# Substitutions in a minibinder against an ABM domain-containing protein

The target is a bacterial ABM domain-containing protein.

Target sequence: MNLLRVVRMTFEEKHIQDFINNFEENKQKIRHFEGCKHLELWQDAHNPCIFLTYSHWESEEKLNEYRKSELFGKVWKKTKPLFSEKAVAFSSFQKTLVE

Starting binder sequence: SEEDRARIERLFFELHNRVVDTLAGMRRRAEALGLPFSIEILNYQEDEAGKRELFSDMRAAARRLGDEDALRSIRRLVALAAVLREAVERAARR

The predicted pose of the binder on its target:
Amino acid sequence: MNLLRVVRMTFEEKHIQDFINNFEENKQKIRHFEGCKHLELWQDAHNPCIFLTYSHWESEEKLNEYRKSELFGKVWKKTKPLFSEKAVAFSSFQKTLVE
Amino acid sequence: SEEDRARIERLFFELHNRVVDTLAGMRRRAEALGLPFSIEILNYQEDEAGKRELFSDMRAAARRLGDEDALRSIRRLVALAAVLREAVERAARR
Repeated sequence: MNLLRVVRMTFEEKHIQDFINNFEENKQKIRHFEGCKHLELWQDAHNPCIFLTYSHWESEEKLNEYRKSELFGKVWKKTKPLFSEKAVAFSSFQKTLVE
Repeated sequence: SEEDRARIERLFFELHNRVVDTLAGMRRRAEALGLPFSIEILNYQEDEAGKRELFSDMRAAARRLGDEDALRSIRRLVALAAVLREAVERAARR
């Protein structure tokens, strides 16, 4: 069962484009990292400074291997300084699917 | 120098990976005890203040979990961070 991962980030307005550029540069590398099954970027409907990544991972272990990767280190070293507040991140499993 | 940069990069990667592994162990212990665990490495800046905040939060969590292995690992993380700090300072003096 895939691990569903949400990371909600809030940026200073002046940093939004830098974040978008960084994500666009790396999105394919992240999407094709071993164990990643899905990746989306959302922008909040009302606050343009808020973005969310929604991703699927084969397991917590695969997500931890990503966390230890050079890719993760480079992406987040450039992204963390752009935050205007701490990110909110959590992992879940799909409990019920309603079709 | 290139040697200095290479050493700093190795130390940085080693510190980062040990933090991730320590957090993963703490998360597993929290799950076994039915307790919350909310430390996310992405929320800590890479500067000295960020590292201090991270280690402080990790120590508090380890104490809450009764996780003596994590406390020992955190002491080693602090020592490794000091080695990294010295490497950076030495390179800056040249």

All structures and binding outcomes described here are computed predictions rather than measurements.

## N17W+L42Q

Each variant derives from the best design so far, called the parent, which is initially the starting binder. Its Asn17, in helix 1, rests against target Lys68, and its loop residue Leu42 against target Val7 and Trp76. N17W+L42Q is predicted to be a weaker binder, so the parent stays.

Trp17 adds a hydrogen bond to the target's Lys68 backbone, while Gln42 hydrogen-bonds to target Arg5 and lies against Phe72, Trp76 and Ala89. A polar amide may be costly in this hydrophobic patch, although neither substitution is tested alone.

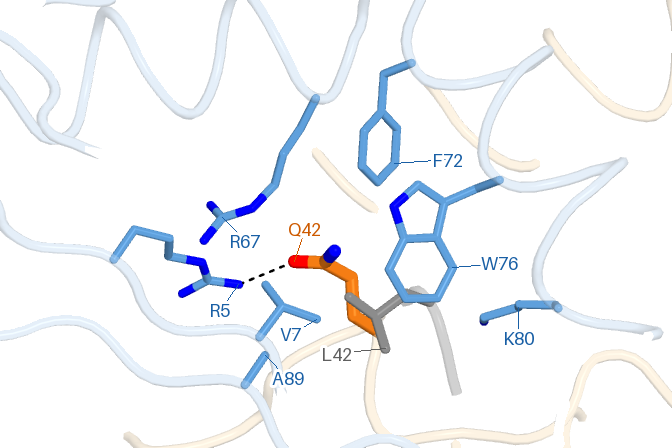
L42Q, with the old side chain in gray, the new in orange, and target Arg5, Val7, Phe72, Trp76 and Ala89 in blue. The close-ups each come from a single predicted structure, whose polar contacts are dashed; the text follows the consensus of the predictions, so the two can differ.

## F13V+D21N

In binder helix 1, Phe13 grazes target Lys68 and Ser69, and Asp21 forms a salt bridge with that lysine. Against the parent, F13V+D21N loses heavily on predicted binding and is dropped. No reliable complex is modelled, but the missing charge and smaller hydrophobic side chain could both contribute.

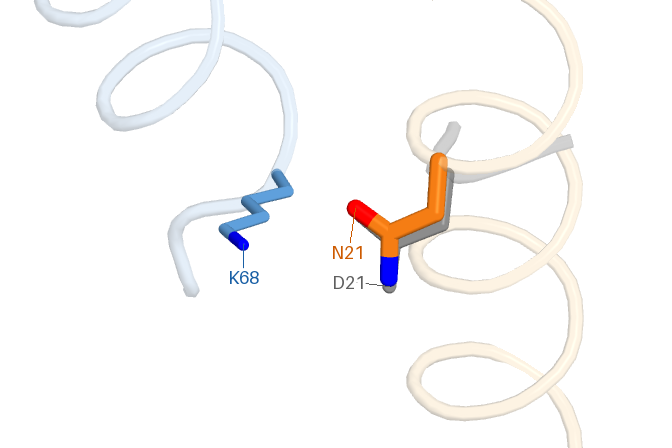
D21N beside target Lys68.

## H16W+N17Y

Binder His16, in helix 1, hydrogen-bonds to the backbone of target Arg67 and touches target Phe72, while its neighbor Asn17 meets target Lys68. Predicted affinity for H16W+N17Y shows little departure from the parent, which is retained. Tyr17 still meets the lysine, but Trp16 has no lasting contact. The contacts do not explain why this loss is tolerated.

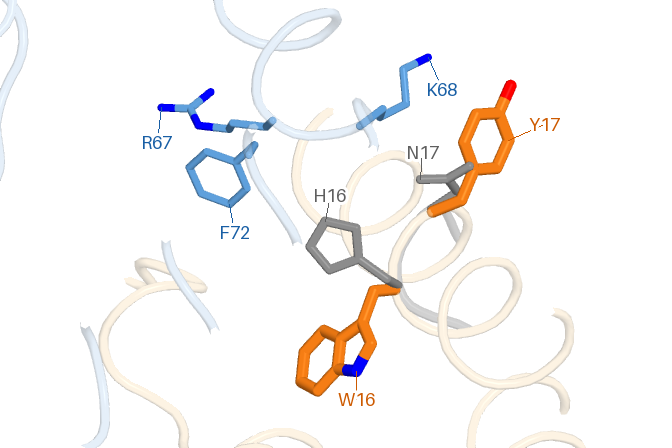
H16W+N17Y with target Arg67, Lys68 and Phe72.

## Y44R

Tyr44, in the binder loop, hydrogen-bonds through its backbone to target Lys80. Set against the parent, Y44R is modelled as a weaker binder and is not kept. Arg44 finds no steady partner, and binder Glu46 loses its salt bridge to Lys80, although new contacts appear elsewhere. Positive charge plausibly sits poorly near target Lys80 and Lys86.

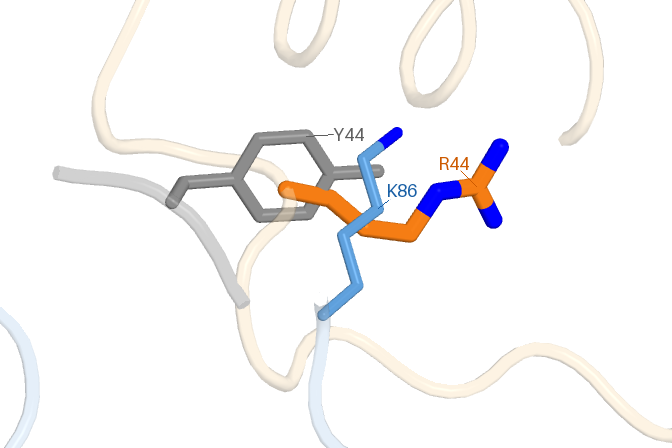
Y44R near target Lys86.

## E40D

E40D shortens binder loop residue Glu40, which pairs with target Arg5 and touches target Ala89. The variant is predicted to be the stronger binder and becomes the parent.

Asp40 keeps both interactions and adds a salt bridge to target Arg67, while binder Asn43 gains contact with Ala89. The shorter side chain appears to hold its carboxylate where both arginines can reach it.

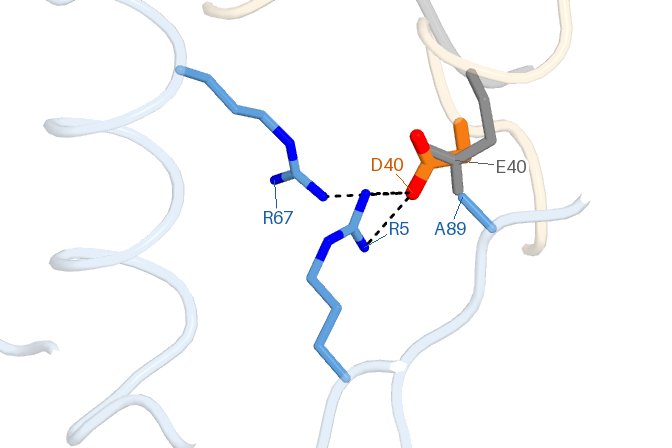
E40D with target Arg5, Arg67 and Ala89.

## N43M+Y44L

Binder Asn43 now lies along target strand residues Val88 and Ala89, hydrogen-bonding to the latter's backbone, and binder Tyr44 retains its backbone bond to target Lys80. N43M+Y44L likely loses to the parent on computed binding and is set aside.

Met43 contacts target Phe72 and Trp76 instead, and Leu44 only brushes Lys80. The lost hydrogen bonds may outweigh new ones from the binder's Ile41 backbone.

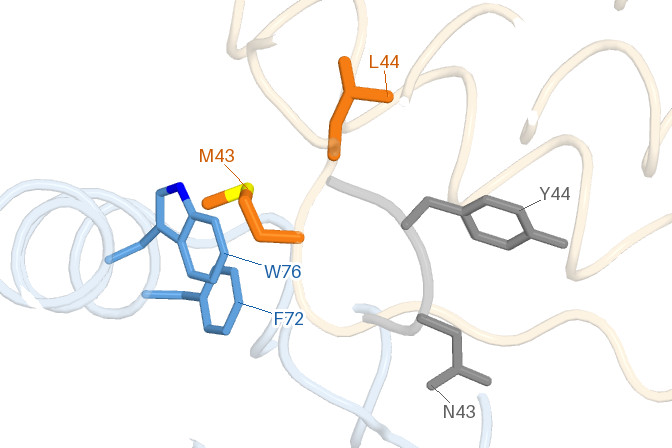
N43M+Y44L near target Phe72 and Trp76, with the old binder laid onto the new pose.

## D40Y+L42F

In the binder loop, Asp40 bridges target Arg5 and Arg67, and Leu42 nestles among target Val7, Phe72, Trp76 and Ala89. Predicted affinity declines steeply with D40Y+L42F, and the parent stands. The variant has no dependable pose; lost charge, crowding by the rings, or both may be responsible.

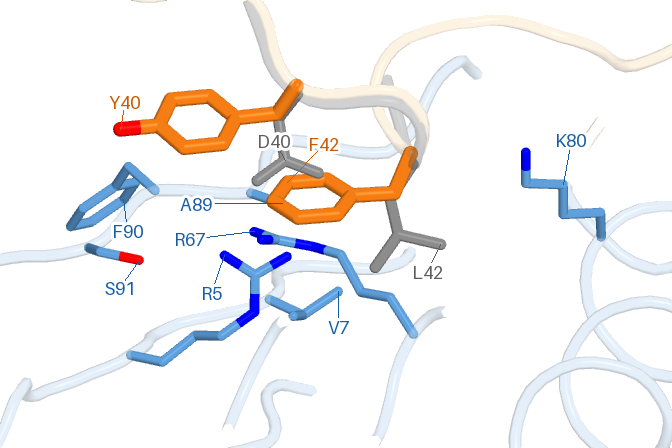
D40Y+L42F laid onto the parent's pose, near target Arg5, Val7, Arg67 and Ala89.

## D40N

D40N replaces the binder carboxylate between target Arg5 and Arg67 with a neutral amide of similar size. Compared with the parent, it is predicted to bind far more weakly and is discarded.

Asn40 hydrogen-bonds to Arg5, but the salt bridges disappear, as does binder Asn43's bond to the target's Ala89 backbone. Since shape scarcely changes, negative charge seems to be what this position needs.

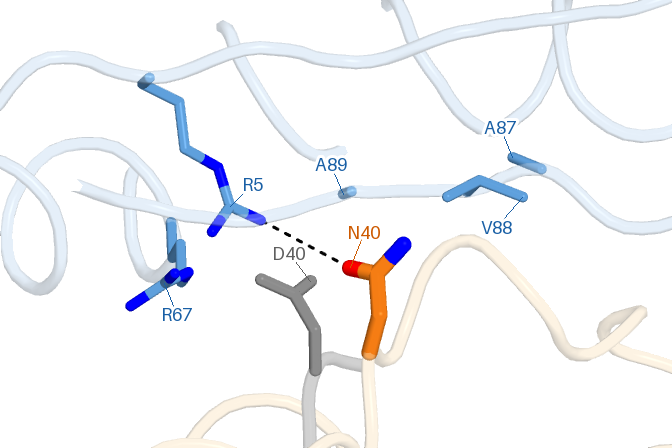
D40N with target Arg5, Arg67, Ala87, Val88 and Ala89.

## V20E+D40A

This variant alters binder Val20, which leans from helix 1 onto target Asn64, Arg67 and Lys68, together with the arginine-bridging Asp40. V20E+D40A is by far the weaker binder in the prediction, leaving the parent in place. No trustworthy pose emerges. Given D40N, removing the position 40 carboxylate could suffice, so the effect of Glu20 remains unknown.

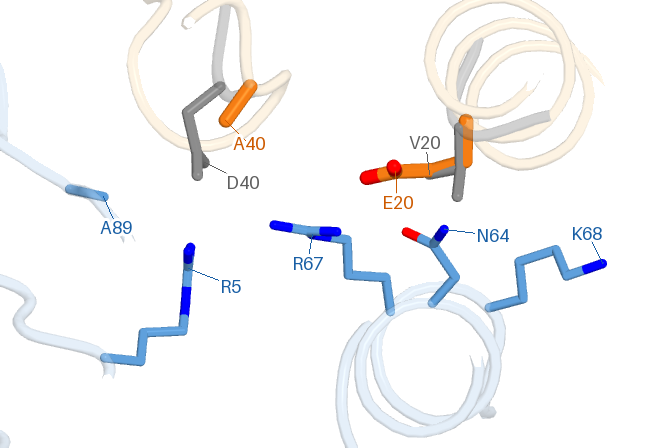
V20E+D40A laid onto the parent's pose, with target Arg5, Asn64, Arg67, Lys68 and Ala89.

## H16Y

Binder His16 still bonds to the target's Arg67 backbone and touches its Phe72. H16Y loses to the parent by a wide margin on modelled binding and is dropped.

Tyr16 touches both residues without the hydrogen bond, and several loop contacts lapse, including binder Leu42's with Phe72. Because H16W+N17Y tolerates losing the same bond, disturbance of the loop may be the better explanation.

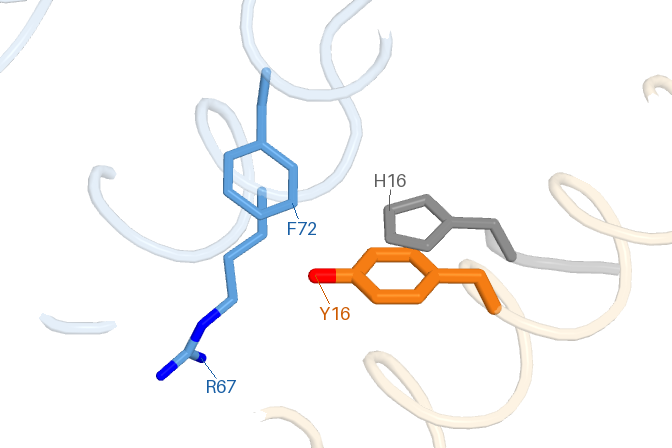
H16Y with target Arg67 and Phe72.

## F12E+D69E

Neither binder Phe12, in helix 1, nor binder Asp69, in helix 3, touches the target consistently. With F12E+D69E, predicted affinity improves, and both substitutions are carried forward.

Neither glutamate makes a steady contact either, although binder Glu9 gains a salt bridge to target Lys77. Extra negative charge may suit this lysine-rich surface, but the contacts offer no direct explanation.

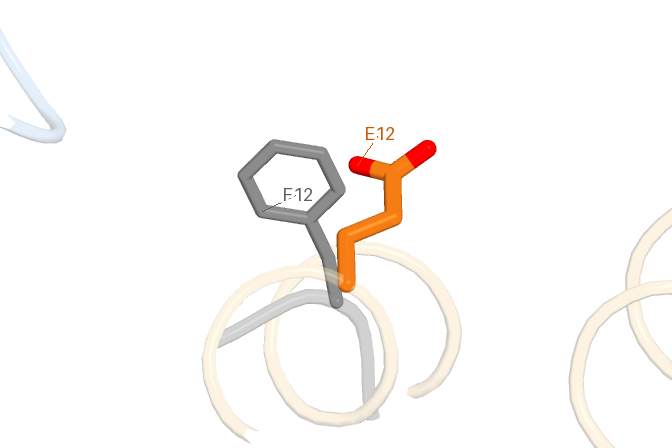
F12E, with no target residue close enough to be drawn.

## D40Y+N43L

In the new parent's loop, Asp40 pairs with target Arg5 and Arg67, and Asn43 bonds to the target's Ala89 backbone. D40Y+N43L is expected to be a much weaker binder and is not retained. It cannot be placed reliably on the target, possibly because neither replacement can reproduce those polar interactions.

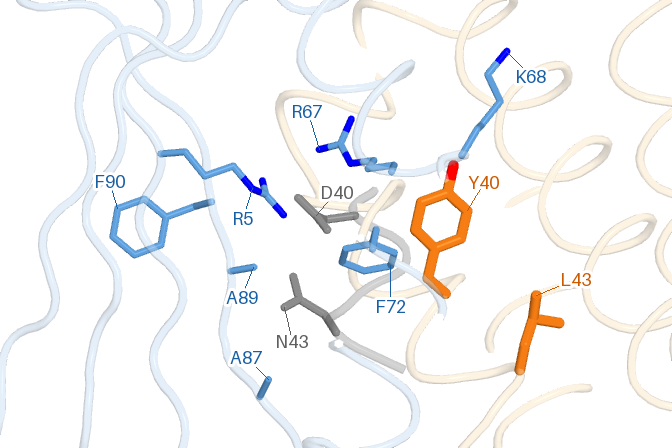
D40Y+N43L laid onto the parent's pose, near target Arg5, Arg67, Phe72 and Ala89.

## H16R+L23A

Both substitutions fall in binder helix 1, where His16 engages target Phe72 and the Arg67 backbone, while Leu23 has no regular target contact. H16R+L23A is predicted to be the stronger binder and becomes the parent.

Arg16 preserves the histidine's interactions and also hydrogen-bonds to the backbone of target Ser69. Binder Glu12 now pairs with target Lys77, and binder Ile41 meets Phe72. Arginine's reach and hydrogen-bond donors plausibly suit these backbone carbonyls, though Ala23 may also contribute.

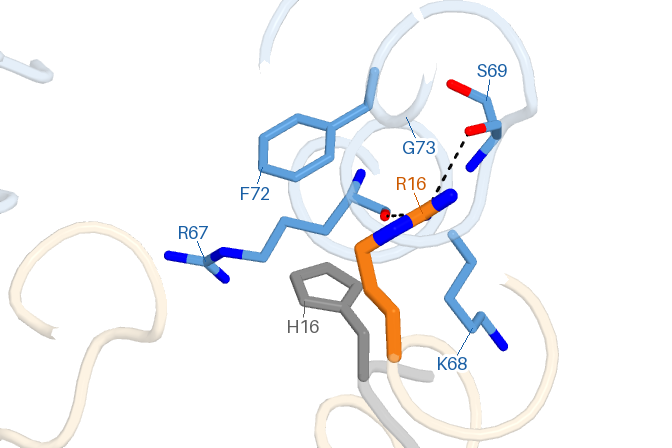
H16R with target Arg67, Lys68, Ser69, Phe72 and Gly73.

## F13Y+R16Q

Binder Phe13 now rests on target Glu70, while binder Arg16 holds the target backbone at Arg67 and Ser69. F13Y+R16Q falls far behind the parent on predicted binding and is discarded.

Tyr13 bonds to the target's Lys68 backbone, but Gln16 misses Ser69, and binder Ile41 leaves target Phe72. The shorter, neutral glutamine may be responsible, although its effect cannot be separated from the tyrosine's.

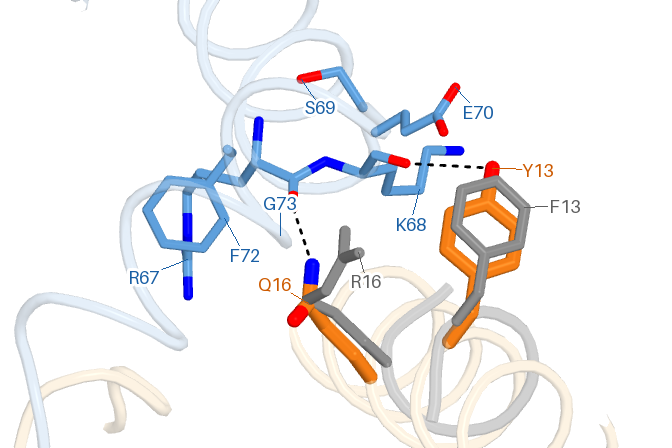
F13Y+R16Q with target Arg67, Lys68, Ser69, Glu70 and Phe72.

## E12Y

Binder Glu12 forms a salt bridge with target Lys77. Computed affinity drops sharply with E12Y, so the parent remains. Tyr12 only skims target Trp76, and binder Ile41 again parts from target Phe72. This single substitution suggests that an acid serves better here than an aromatic ring, consistent with F12E+D69E.

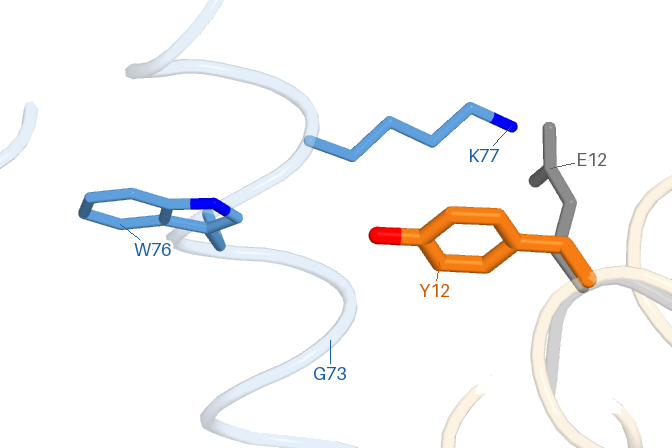
E12Y with target Gly73, Trp76 and Lys77.

## F13M+A24M

In binder helix 1, Phe13 lies against target Glu70, and Ala24 just reaches target Asn64. Set against the parent, F13M+A24M is modelled as a far weaker binder and is not kept.

Met13 makes only glancing contacts, while Met24 meets target Glu60 and Glu61. Binder Arg28 gains a salt bridge to Glu61, but in the binder loop Ile41 loses target Phe72 and Tyr44 its bond to target Lys80. Either methionine might shift the helix at the loop's expense.

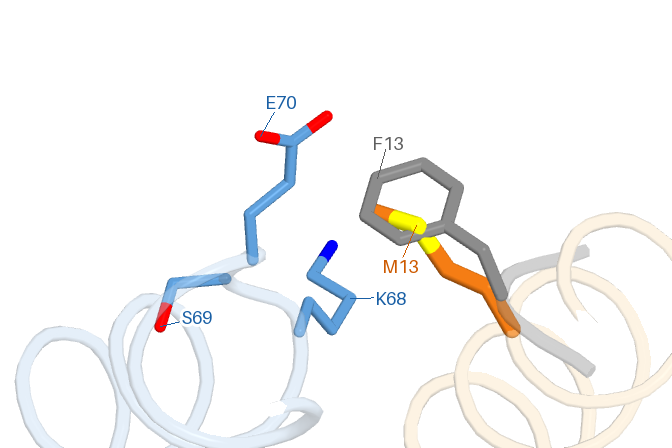
F13M with target Lys68, Ser69 and Glu70.

## F12E+H16R+L23A+E40D+D69E

The best design overall carries these substitutions and is predicted to bind far better than the starting binder.

Final sequence: SEEDRARIERLEFELRNRVVDTAAGMRRRAEALGLPFSIDILNYQEDEAGKRELFSDMRAAARRLGDEEALRSIRRLVALAAVLREAVERAARR

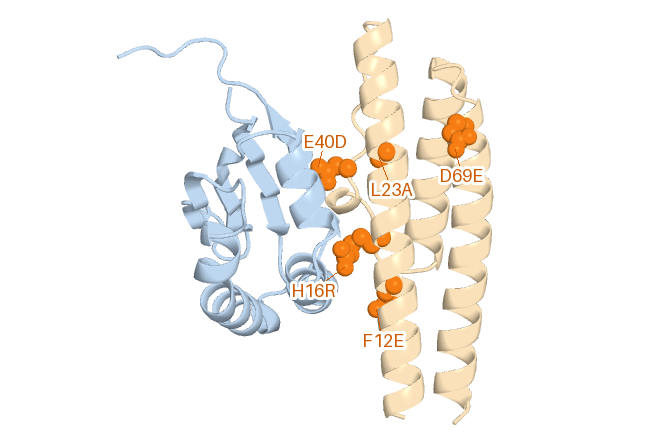
The final complex, with the target pale blue, the binder pale orange and side chains that differ from the start as orange spheres.

The predictions favor a binder that meets this target's basic residues with acids. The clearest cases are binder Asp40, between target Arg5 and Arg67, and binder Glu12, opposite target Lys77. Binder Asp21, Glu46 and Glu53 also pair with target Lys68, Lys80 and Lys86, respectively, though none is tested alone.

On the less certain evidence of paired substitutions, they favor binder Arg16 and Asn43 for hydrogen bonds to the target backbone, Leu42 for the hydrophobic patch around target Phe72 and Trp76, and nonpolar Phe13 and Val20 along helix 1. They disfavor neutral residues at binder position 40, tyrosine at 12 or 16, arginine at 44, and helix substitutions that gain local contacts while loosening the loop.